Tuning an antibody against a halobacterial winged helix protein

Our target is a winged helix-turn-helix DNA-binding protein from Halobacteria, possibly just one domain of it: MRESLRTTLEELPPSAKLVYKTLEYEGSLTQGQIASQSLLPSRTVRYALSTLQDEGVVDEELYIQDARKRLYSLSTDEEPGQFETTASA

We start from this antibody Fv, numbered sequentially along each chain: VH: EVHLLESGGNLVQPGGSLRLSCAASGFTLDNDYMSWVRQAPGKGLEWVSGVFVAFDNTDYADAVKGRFTITRDNSKNTLYLQMNSLRAEDTAIYYCAKHSDSPDDPLSVSWGQGTLVTVSS VL: DIQMTQSPSSLSASVGDRVTITCQASQDINDYVAWYQQKPGKAPELRIYDADNLATGVPSRFSGSGSGTDFTFTISSLQPEDIATYYCQQDNRPPLTFGPGTKVDIK

Folding the sequences together gives this model.
Amino acid sequence: MRESLRTTLEELPPSAKLVYKTLEYEGSLTQGQIASQSLLPSRTVRYALSTLQDEGVVDEELYIQDARKRLYSLSTDEEPGQFETTASA
Amino acid sequence: EVHLLESGGNLVQPGGSLRLSCAASGFTLDNDYMSWVRQAPGKGLEWVSGVFVAFDNTDYADAVKGRFTITRDNSKNTLYLQMNSLRAEDTAIYYCAKHSDSPDDPLSVSWGQGTLVTVSS
Amino acid sequence: DIQMTQSPSSLSASVGDRVTITCQASQDINDYVAWYQQKPGKAPELRIYDADNLATGVPSRFSGSGSGTDFTFTISSLQPEDIATYYCQQDNRPPLTFGPGTKVDIK
Repeated sequence: MRESLRTTLEELPPSAKLVYKTLEYEGSLTQGQIASQSLLPSRTVRYALSTLQDEGVVDEELYIQDARKRLYSLSTDEEPGQFETTASA
Repeated sequence: EVHLLESGGNLVQPGGSLRLSCAASGFTLDNDYMSWVRQAPGKGLEWVSGVFVAFDNTDYADAVKGRFTITRDNSKNTLYLQMNSLRAEDTAIYYCAKHSDSPDDPLSVSWGQGTLVTVSS
Repeated sequence: DIQMTQSPSSLSASVGDRVTITCQASQDINDYVAWYQQKPGKAPELRIYDADNLATGVPSRFSGSGSGTDFTFTISSLQPEDIATYYCQQDNRPPLTFGPGTKVDIK
């Protein structure tokens, strides 16, 4: 974990930290799967994902099995300057 | 029966402060998303702020960020909106709303009756 | 912030008419839109959530549809008690922005 990412994560609200850790362990998940795994309410997960997306830590893509849903994963982009995320295990 | 009762609305001068209360009964204020929504006279609805009472940070509309603060007192089962540096455009009826939300249940939203805040010289 | 627009701003229709109101989001909000009915002097009441789900106790003449950025609220047969202003609200991410409202009257 890069030091800039660690600083970003330390300043996140507890729900966003839990969502981040859930994705780190599970890889790519839908919002519903995150709620099930983290035991957080669906609204809490949705808003936590928004926070993580704003920080550039989480990416979103269409869920192939149901296009009404989105698939979320930790960003894998190599940070050229300040910031790097770990790939999901 | 879920019931929300807002109070604390008053006439206040620009730059002044006011604290609104939303007293909850029929449920414990512990897991719900609670929000404040306002409506200026003759205008539409405007979302002001919200909080997931258990663990989350508060969220605020840009127009009130830095001036308004949601707090709560669990011993009184009450949500508060502290409003500082009030402006004429903050004049509105302020509603408290409770959003029931779980993975398996339909969404329901309960509203209080509103409390009027008037900011004028 | 996500901006919400509504059309029309007002309408008049006869009892029994089909009424349609549209709402657009400035960016993709999936299906996280709610529709509220507000009568004069009253708090808003939820009619539709997540674009197409009828809230508990709401008459079946109310329905919603859409996903992404374009959403529709329909009253299949307008009744006198449906006179109100209707608002859409995005519930995808804070700030939870409302549309400007659509006033519905009876001719």

Every structure and effect here is a prediction; no binding measurements are involved.

Let's begin with light-chain N30D/Y32E/N92Y. Asn30 hydrogen-bonds to the backbone of target Arg68, Tyr32 bonds to target Gln31 and rests against Arg46, and Asn92 only grazes the target. Against the starting design, our first parent, this variant likely loses on binding by a wide margin. No reliable pose emerges, so we cannot say which mutation hurts.

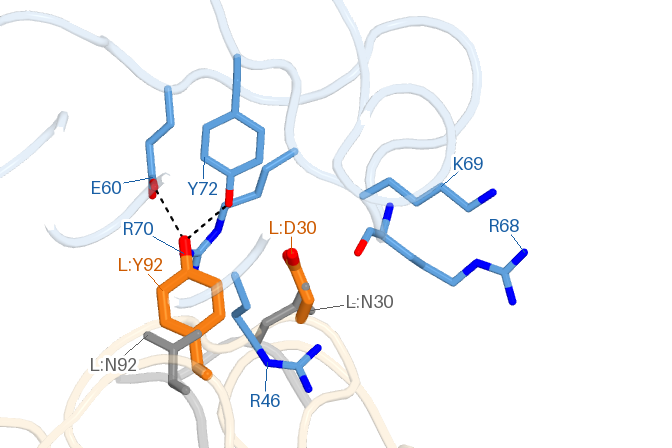
Light-chain N92Y and N30D near target Arg46, Arg68 and Arg70, with old side chains gray, new ones orange and target residues blue. Only one of the repeated predictions is pictured each time, with dashes for its possible hydrogen bonds; only those that persist from model to model count as bonds in the text.

Now take heavy-chain D101P with light-chain Y32F. Asp101 holds target Arg43 through a salt bridge and a bond to its backbone, while Tyr32's hydroxyl reaches target Gln31. For this binder, predicted association is disfavored relative to the parent. Phe32 still leans on target Arg46, but neither new side chain can make the old polar contacts, which probably explains the loss.

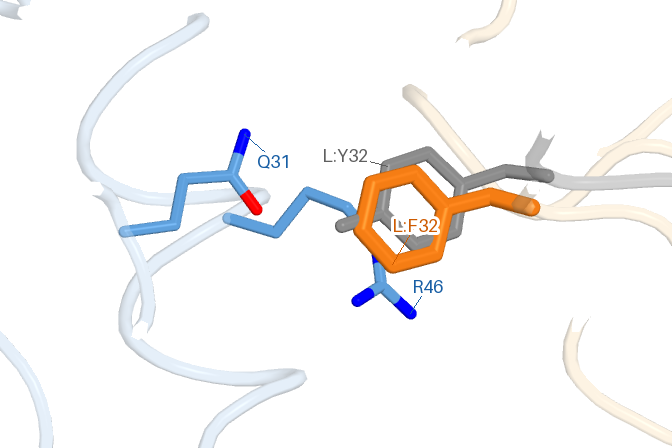
Light-chain Y32F with target Gln31 and Arg46.

Next comes heavy-chain Y33L/F52K with light-chain Y32V/D91T. Tyr33 lies against target Arg43 and Tyr47, Phe52 brushes Thr44, and Tyr32 meets Gln31 and Arg46. Asp91 pairs with target Arg43 and Arg46 and bonds to Tyr47. With these mutations in place, the modelled target is engaged far worse than by the parent. The pose is uncertain; removing rings and an acid while adding lysine plausibly suits this arginine-rich surface poorly.

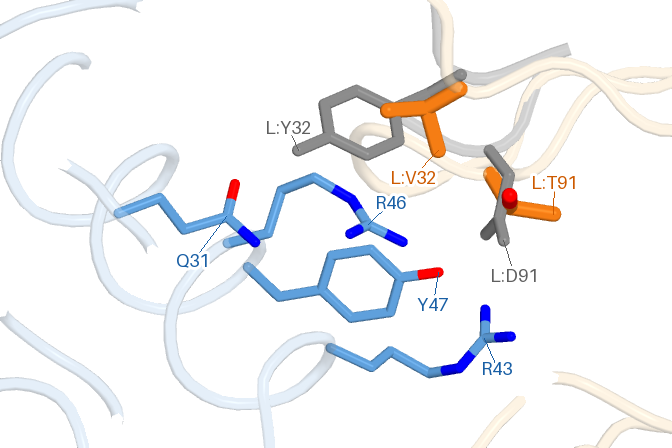
Light-chain D91T and Y32V, laid onto the parent's pose, with target Gln31, Arg43, Arg46 and Tyr47.

Consider heavy-chain L107K with light-chain N30R. Leu107 hardly reaches target Arg43, and Asn30 bonds to target Arg68's backbone. Against the parent, this pair likely wins on binding, and it becomes the new parent. Arg30 lies along target Arg70 and hydrogen-bonds to Tyr72. Its reach may be the benefit, since Lys107 puts positive charge near target Arg46, though the mutations aren't tested separately.

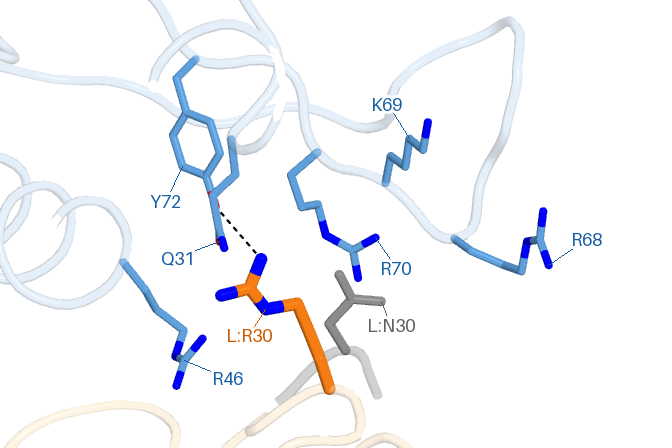
Light-chain N30R with target Arg68, Arg70 and Tyr72.

We turn to light-chain Y32N/N92H. Tyr32 rests on target Arg46, and Asn92 skims Arg46, Tyr47 and Ser50. For the binder carrying this pair, computed association is strongly disfavored. Asn32 gains a hydrogen bond to target Arg46, His92 still only skims, and light-chain Asp91 trades its side-chain bond to target Tyr47 for a backbone one. These contacts don't explain so large a drop.

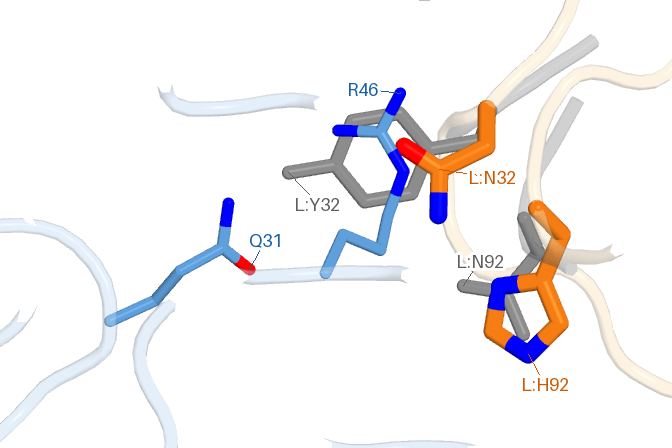
Light-chain N92H and Y32N with target Gln31 and Arg46.

What about light-chain N92H with heavy-chain P103V? Asn92 is marginal, and Pro103 has no lasting contact. With these in place, predicted engagement is worse than the parent's. His92 remains marginal, Val103 just brushes target Ser42, and light-chain Asp28 loses its salt bridge to target Arg70, perhaps with too little in return.

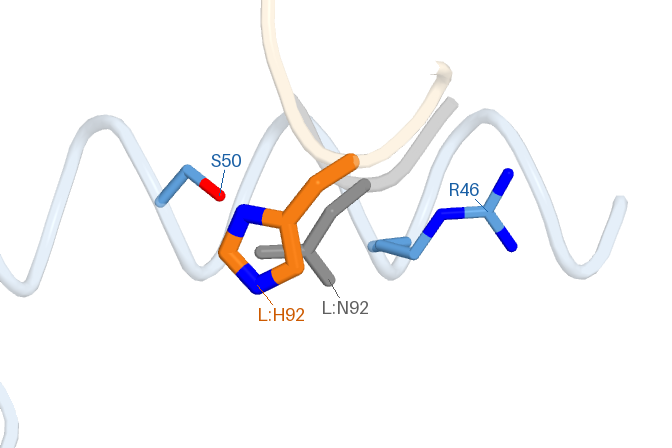
Light-chain N92H with target Arg46 and Ser50.

Now light-chain R93K/P94A. Arg93 lies against target Ser50 and pairs with Asp54, while Pro94 sits on target Tyr47. Against the parent, this variant likely loses heavily, and it has no dependable pose. Lysine keeps the charge, so arginine's broad tip, proline's rigid ring, or both may matter.

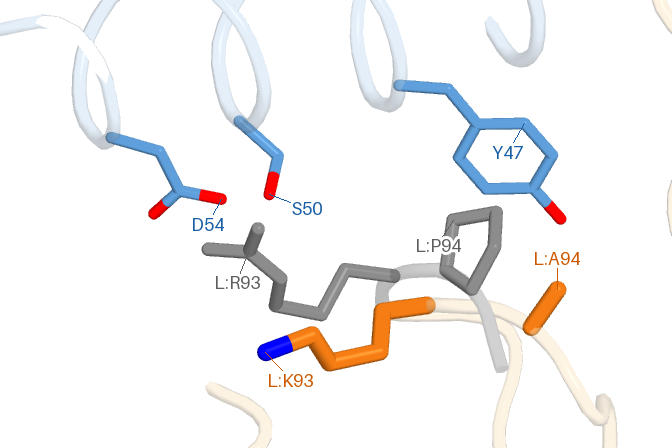
Light-chain R93K and P94A with target Tyr47, Ser50 and Asp54.

Here is heavy-chain F52H/N57W with light-chain N92E/R93F. In this parent, Phe52 touches target Arg43, Thr44 and Tyr47, and Asn57 touches Pro13 and bonds to Ser15. Asn92 is marginal, and Arg93 pairs with target Asp54. For this binder, predicted association is strongly disfavored. The pose moves: His52 bonds to target Thr44 and Trp57 goes to Tyr47, but Glu92 and Phe93 hold nothing. Losing the links to target Ser15 and Asp54 may be the cost.

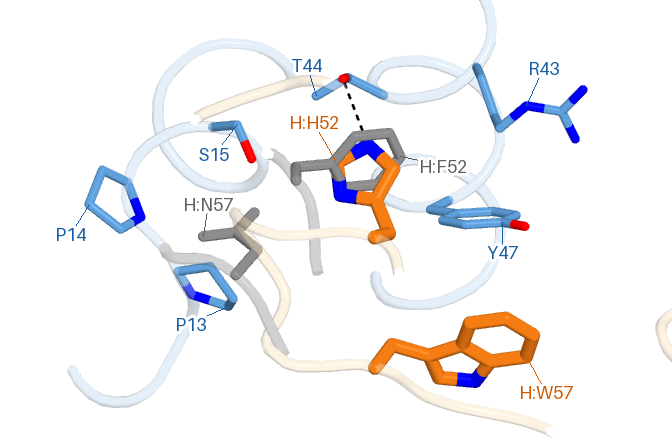
Heavy-chain F52H and N57W with target Pro13, Ser15, Thr44 and Tyr47.

Take heavy-chain Y33W/F52M with light-chain R30L/N92G. Tyr33 and Phe52 both touch target Arg43 and Tyr47, Arg30 meets Arg70 and Tyr72, and Asn92 contributes little. With these in place, the modelled target is engaged worse than by the parent. Trp33 preserves the packing, Met52 moves to target Pro41, and Gly92 stays marginal. Leu30 still touches target Arg70 but cannot hydrogen-bond to Tyr72, one possible contributor.

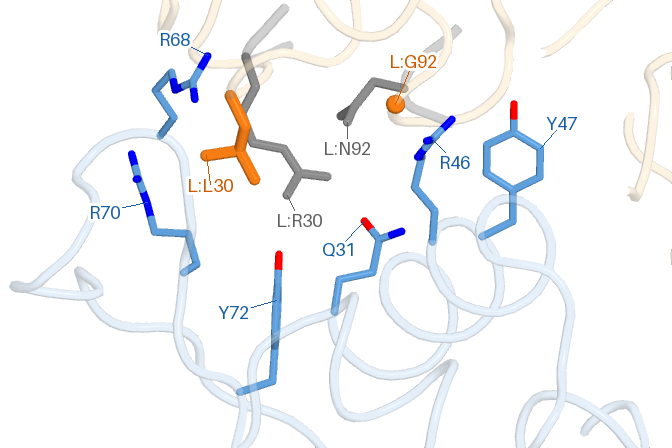
Light-chain R30L and N92G with target Arg46, Tyr47, Arg70 and Tyr72.

Next, heavy-chain Y33D with light-chain R30M/N92Y/L96Y. Tyr33 and Leu96 flank target Tyr47, with Tyr33 also on Arg43; Arg30 bonds to target Tyr72, and Asn92 is peripheral. Against the parent, this set likely loses by a lot. The binder shifts, Asp33 scarcely reaches target Arg43, and Tyr96 packs there instead of on Tyr47. Met30 keeps only target Arg70, and Tyr92 stays peripheral. Disturbing the nonpolar fit around target Tyr47 is a plausible cause.

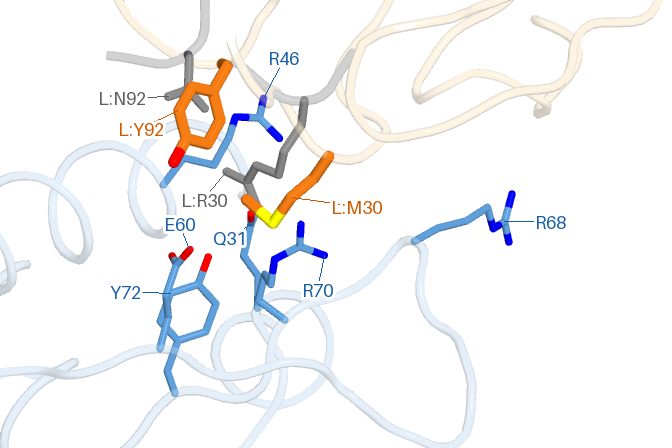
Light-chain R30M and N92Y with target Arg46, Glu60, Arg70 and Tyr72.

Now heavy-chain F52D/N57E/H99W/P103V. Phe52 covers target Arg43, Thr44 and Tyr47, Asn57 meets Pro13 and Ser15, His99 rests on Arg43, and Pro103 is free. For this binder, predicted association is favored over the parent, so we carry all four forward. Asp52 hydrogen-bonds to target Thr44. Glu57 lies on target Pro13 and Pro14 and bonds to Ser15's side chain and backbone. Trp99 stays on target Arg43, and Val103 brushes Ser42. Carboxylates accept hydrogen bonds well from hydroxyls and backbone amides at helix starts, which may explain the gain, though no mutation is isolated.

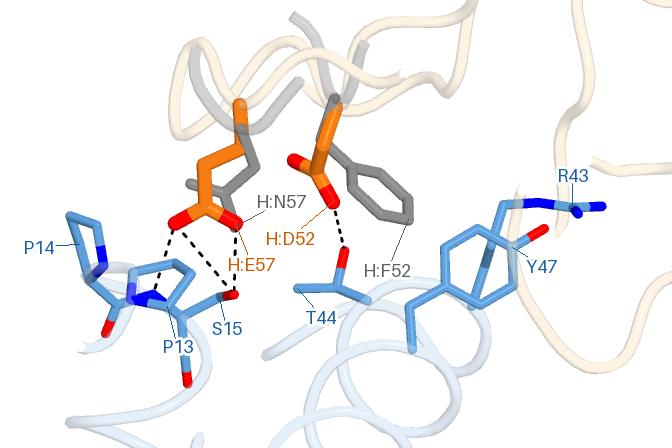
Heavy-chain N57E and F52D with target Pro13, Pro14, Ser15 and Thr44.

We move to heavy-chain V103A with light-chain D28T/Y32W/D91E. Val103 grazes target Ser42, Asp28 pairs with Arg70, Tyr32 meets Gln31 and Arg46, and Asp91 holds Arg43, Arg46 and Tyr47. With these in place, computed engagement falls below the parent's. In a shifted pose, Ala103 and Thr28 lose contact, and Trp32 keeps only target Arg46. Glu91 retains the salt bridges but not the other hydrogen bonds, suggesting that length matters alongside charge.

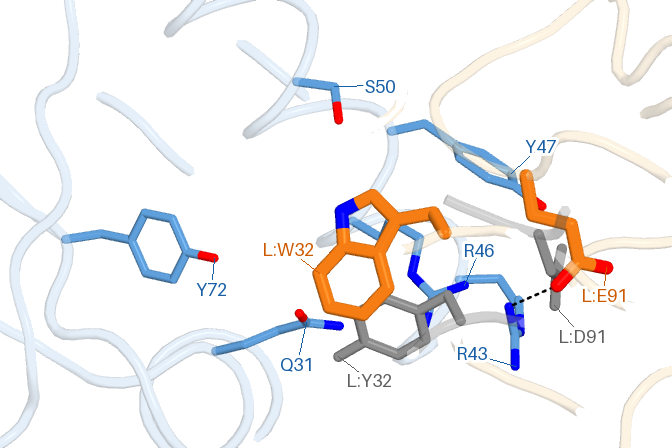
Light-chain D91E and Y32W with target Gln31, Arg43, Arg46 and Tyr47.

Then we have heavy-chain E57H with light-chain R93N. Glu57 bonds to target Ser15, and Arg93 pairs with target Asp54. Against the parent, this pair likely loses badly. Neither replacement keeps a steady contact, and heavy-chain Asp101's salt bridge to target Arg43 goes too. Releasing both edges probably loosens the middle.

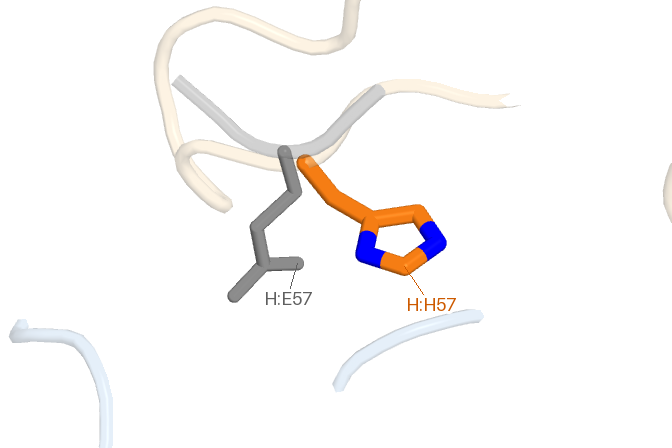
Heavy-chain E57H, with the parent laid onto the variant's pose and no target residue near enough to draw.

Consider light-chain D28S/D91N. Asp28 pairs with target Arg70, and Asp91 with Arg43 and Arg46. For this binder, predicted association is disfavored relative to the parent. Ser28 loses touch; Asn91 still hydrogen-bonds to target Arg43 and Arg46, but no longer to Tyr47. Neutral groups seem to be weaker partners for these arginines.

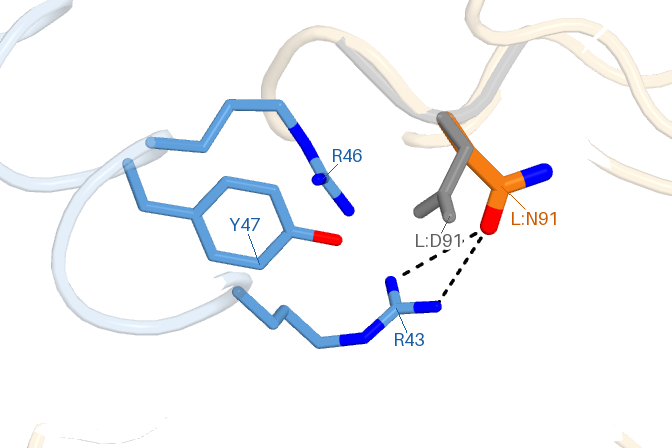
Light-chain D91N with target Arg43, Arg46 and Tyr47.

Now heavy-chain D32E with light-chain Y32N/N92H. Heavy-chain Asp32 has no steady contact, light-chain Tyr32 meets target Gln31 and Arg46, and Asn92 skims the surface. With these in place, the modelled target is engaged better, and this becomes the parent. The binder repositions: Asn32 bonds to target Arg46, and His92 now packs against and bonds to target Ser50 and Asp54. Glu32 only grazes target Pro41, but heavy-chain Asn31, Asp52 and Ala54 settle onto it. Remember that the same light-chain pair fared far worse earlier. Its value apparently depends on the heavy chain and the resulting pose.

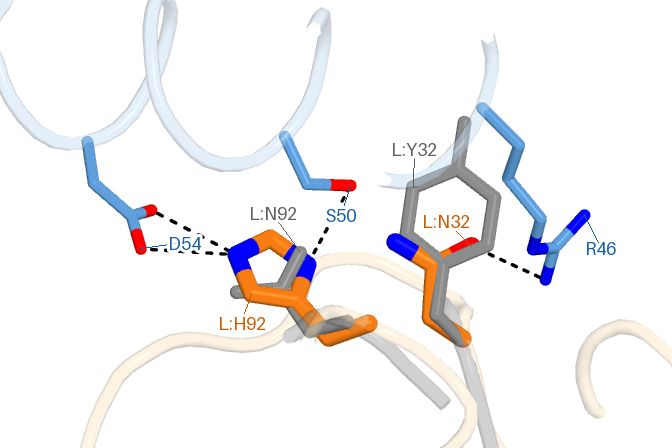
Light-chain N92H and Y32N, with the parent laid onto the variant's pose, beside target Arg46, Ser50 and Asp54.

Take heavy-chain D101F with light-chain N32D. Asp101 pairs with target Arg43, and Asn32 bonds to target Arg46. Against the parent, this variant likely loses by a wide margin. Asp32 gains a salt bridge to target Arg46, but Phe101 makes only glancing contacts, and light-chain His92 partly releases target Ser50 and Asp54. The new charge pair seemingly cannot cover those losses.

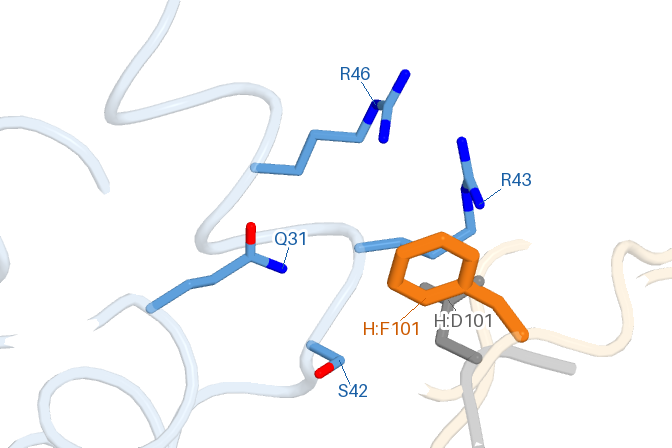
Heavy-chain D101F with target Gln31, Ser42, Arg43 and Arg46.

Here are the reversions heavy-chain W99H and light-chain N32Y/H92N. Trp99 rests on target Arg43, Asn32 bonds to Arg46, and His92 holds Ser50 and Asp54. For this binder, predicted association is disfavored relative to the parent. His99 bonds to target Arg43 and Tyr32 regains Gln31, but Asn92 only skims, and the pose shifts, loosening the packing on target Pro41. That suggests heavy-chain D32E is not enough by itself.

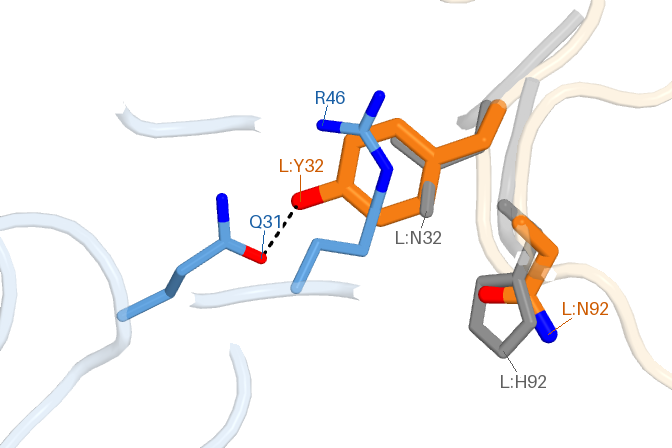
Light-chain H92N and N32Y, with the parent laid onto the variant's pose, beside target Gln31 and Arg46.

Our best design therefore carries heavy-chain D32E/F52D/N57E/H99W/P103V/L107K and light-chain N30R/Y32N/N92H. It has a confident modelled interface and is predicted to bind far better than the start: VH: EVHLLESGGNLVQPGGSLRLSCAASGFTLDNEYMSWVRQAPGKGLEWVSGVDVAFDETDYADAVKGRFTITRDNSKNTLYLQMNSLRAEDTAIYYCAKWSDSVDDPKSVSWGQGTLVTVSS VL: DIQMTQSPSSLSASVGDRVTITCQASQDIRDNVAWYQQKPGKAPELRIYDADNLATGVPSRFSGSGSGTDFTFTISSLQPEDIATYYCQQDHRPPLTFGPGTKVDIK

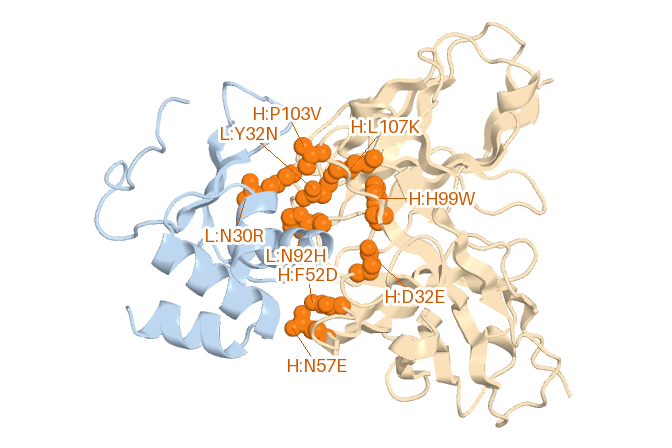
The final complex, with the target pale blue, the binder pale orange and side chains that differ from the start as orange spheres.

So what does this target want? At the center, the predictions favor aspartates at light-chain 91, facing target Arg43 and Arg46, and at heavy-chain 101, facing Arg43. They favor rings and nonpolar side chains nearby: heavy-chain Tyr33 and Trp99 against target Arg43, and that tyrosine with light-chain Pro94 and Leu96 around target Tyr47.

At one edge, they favor heavy-chain Asp52 and Glu57 accepting hydrogen bonds from target Thr44 and Ser15, with heavy-chain Phe55 on target Leu18 and Leu40. At the other, they favor light-chain Arg93 against target Asp54. Light-chain Asn32 and His92 add polar contacts, but are favored only with the remodelled heavy chain.

The predictions argue against removing the central aspartates, lengthening light-chain Asp91, replacing light-chain Arg93 or disturbing the packing around target Tyr47. Nor do they reward acids indiscriminately, since both variants with one at light-chain 32 fare far worse. Because every variant combines mutations, treat these as preferences for combinations, each in its own pose.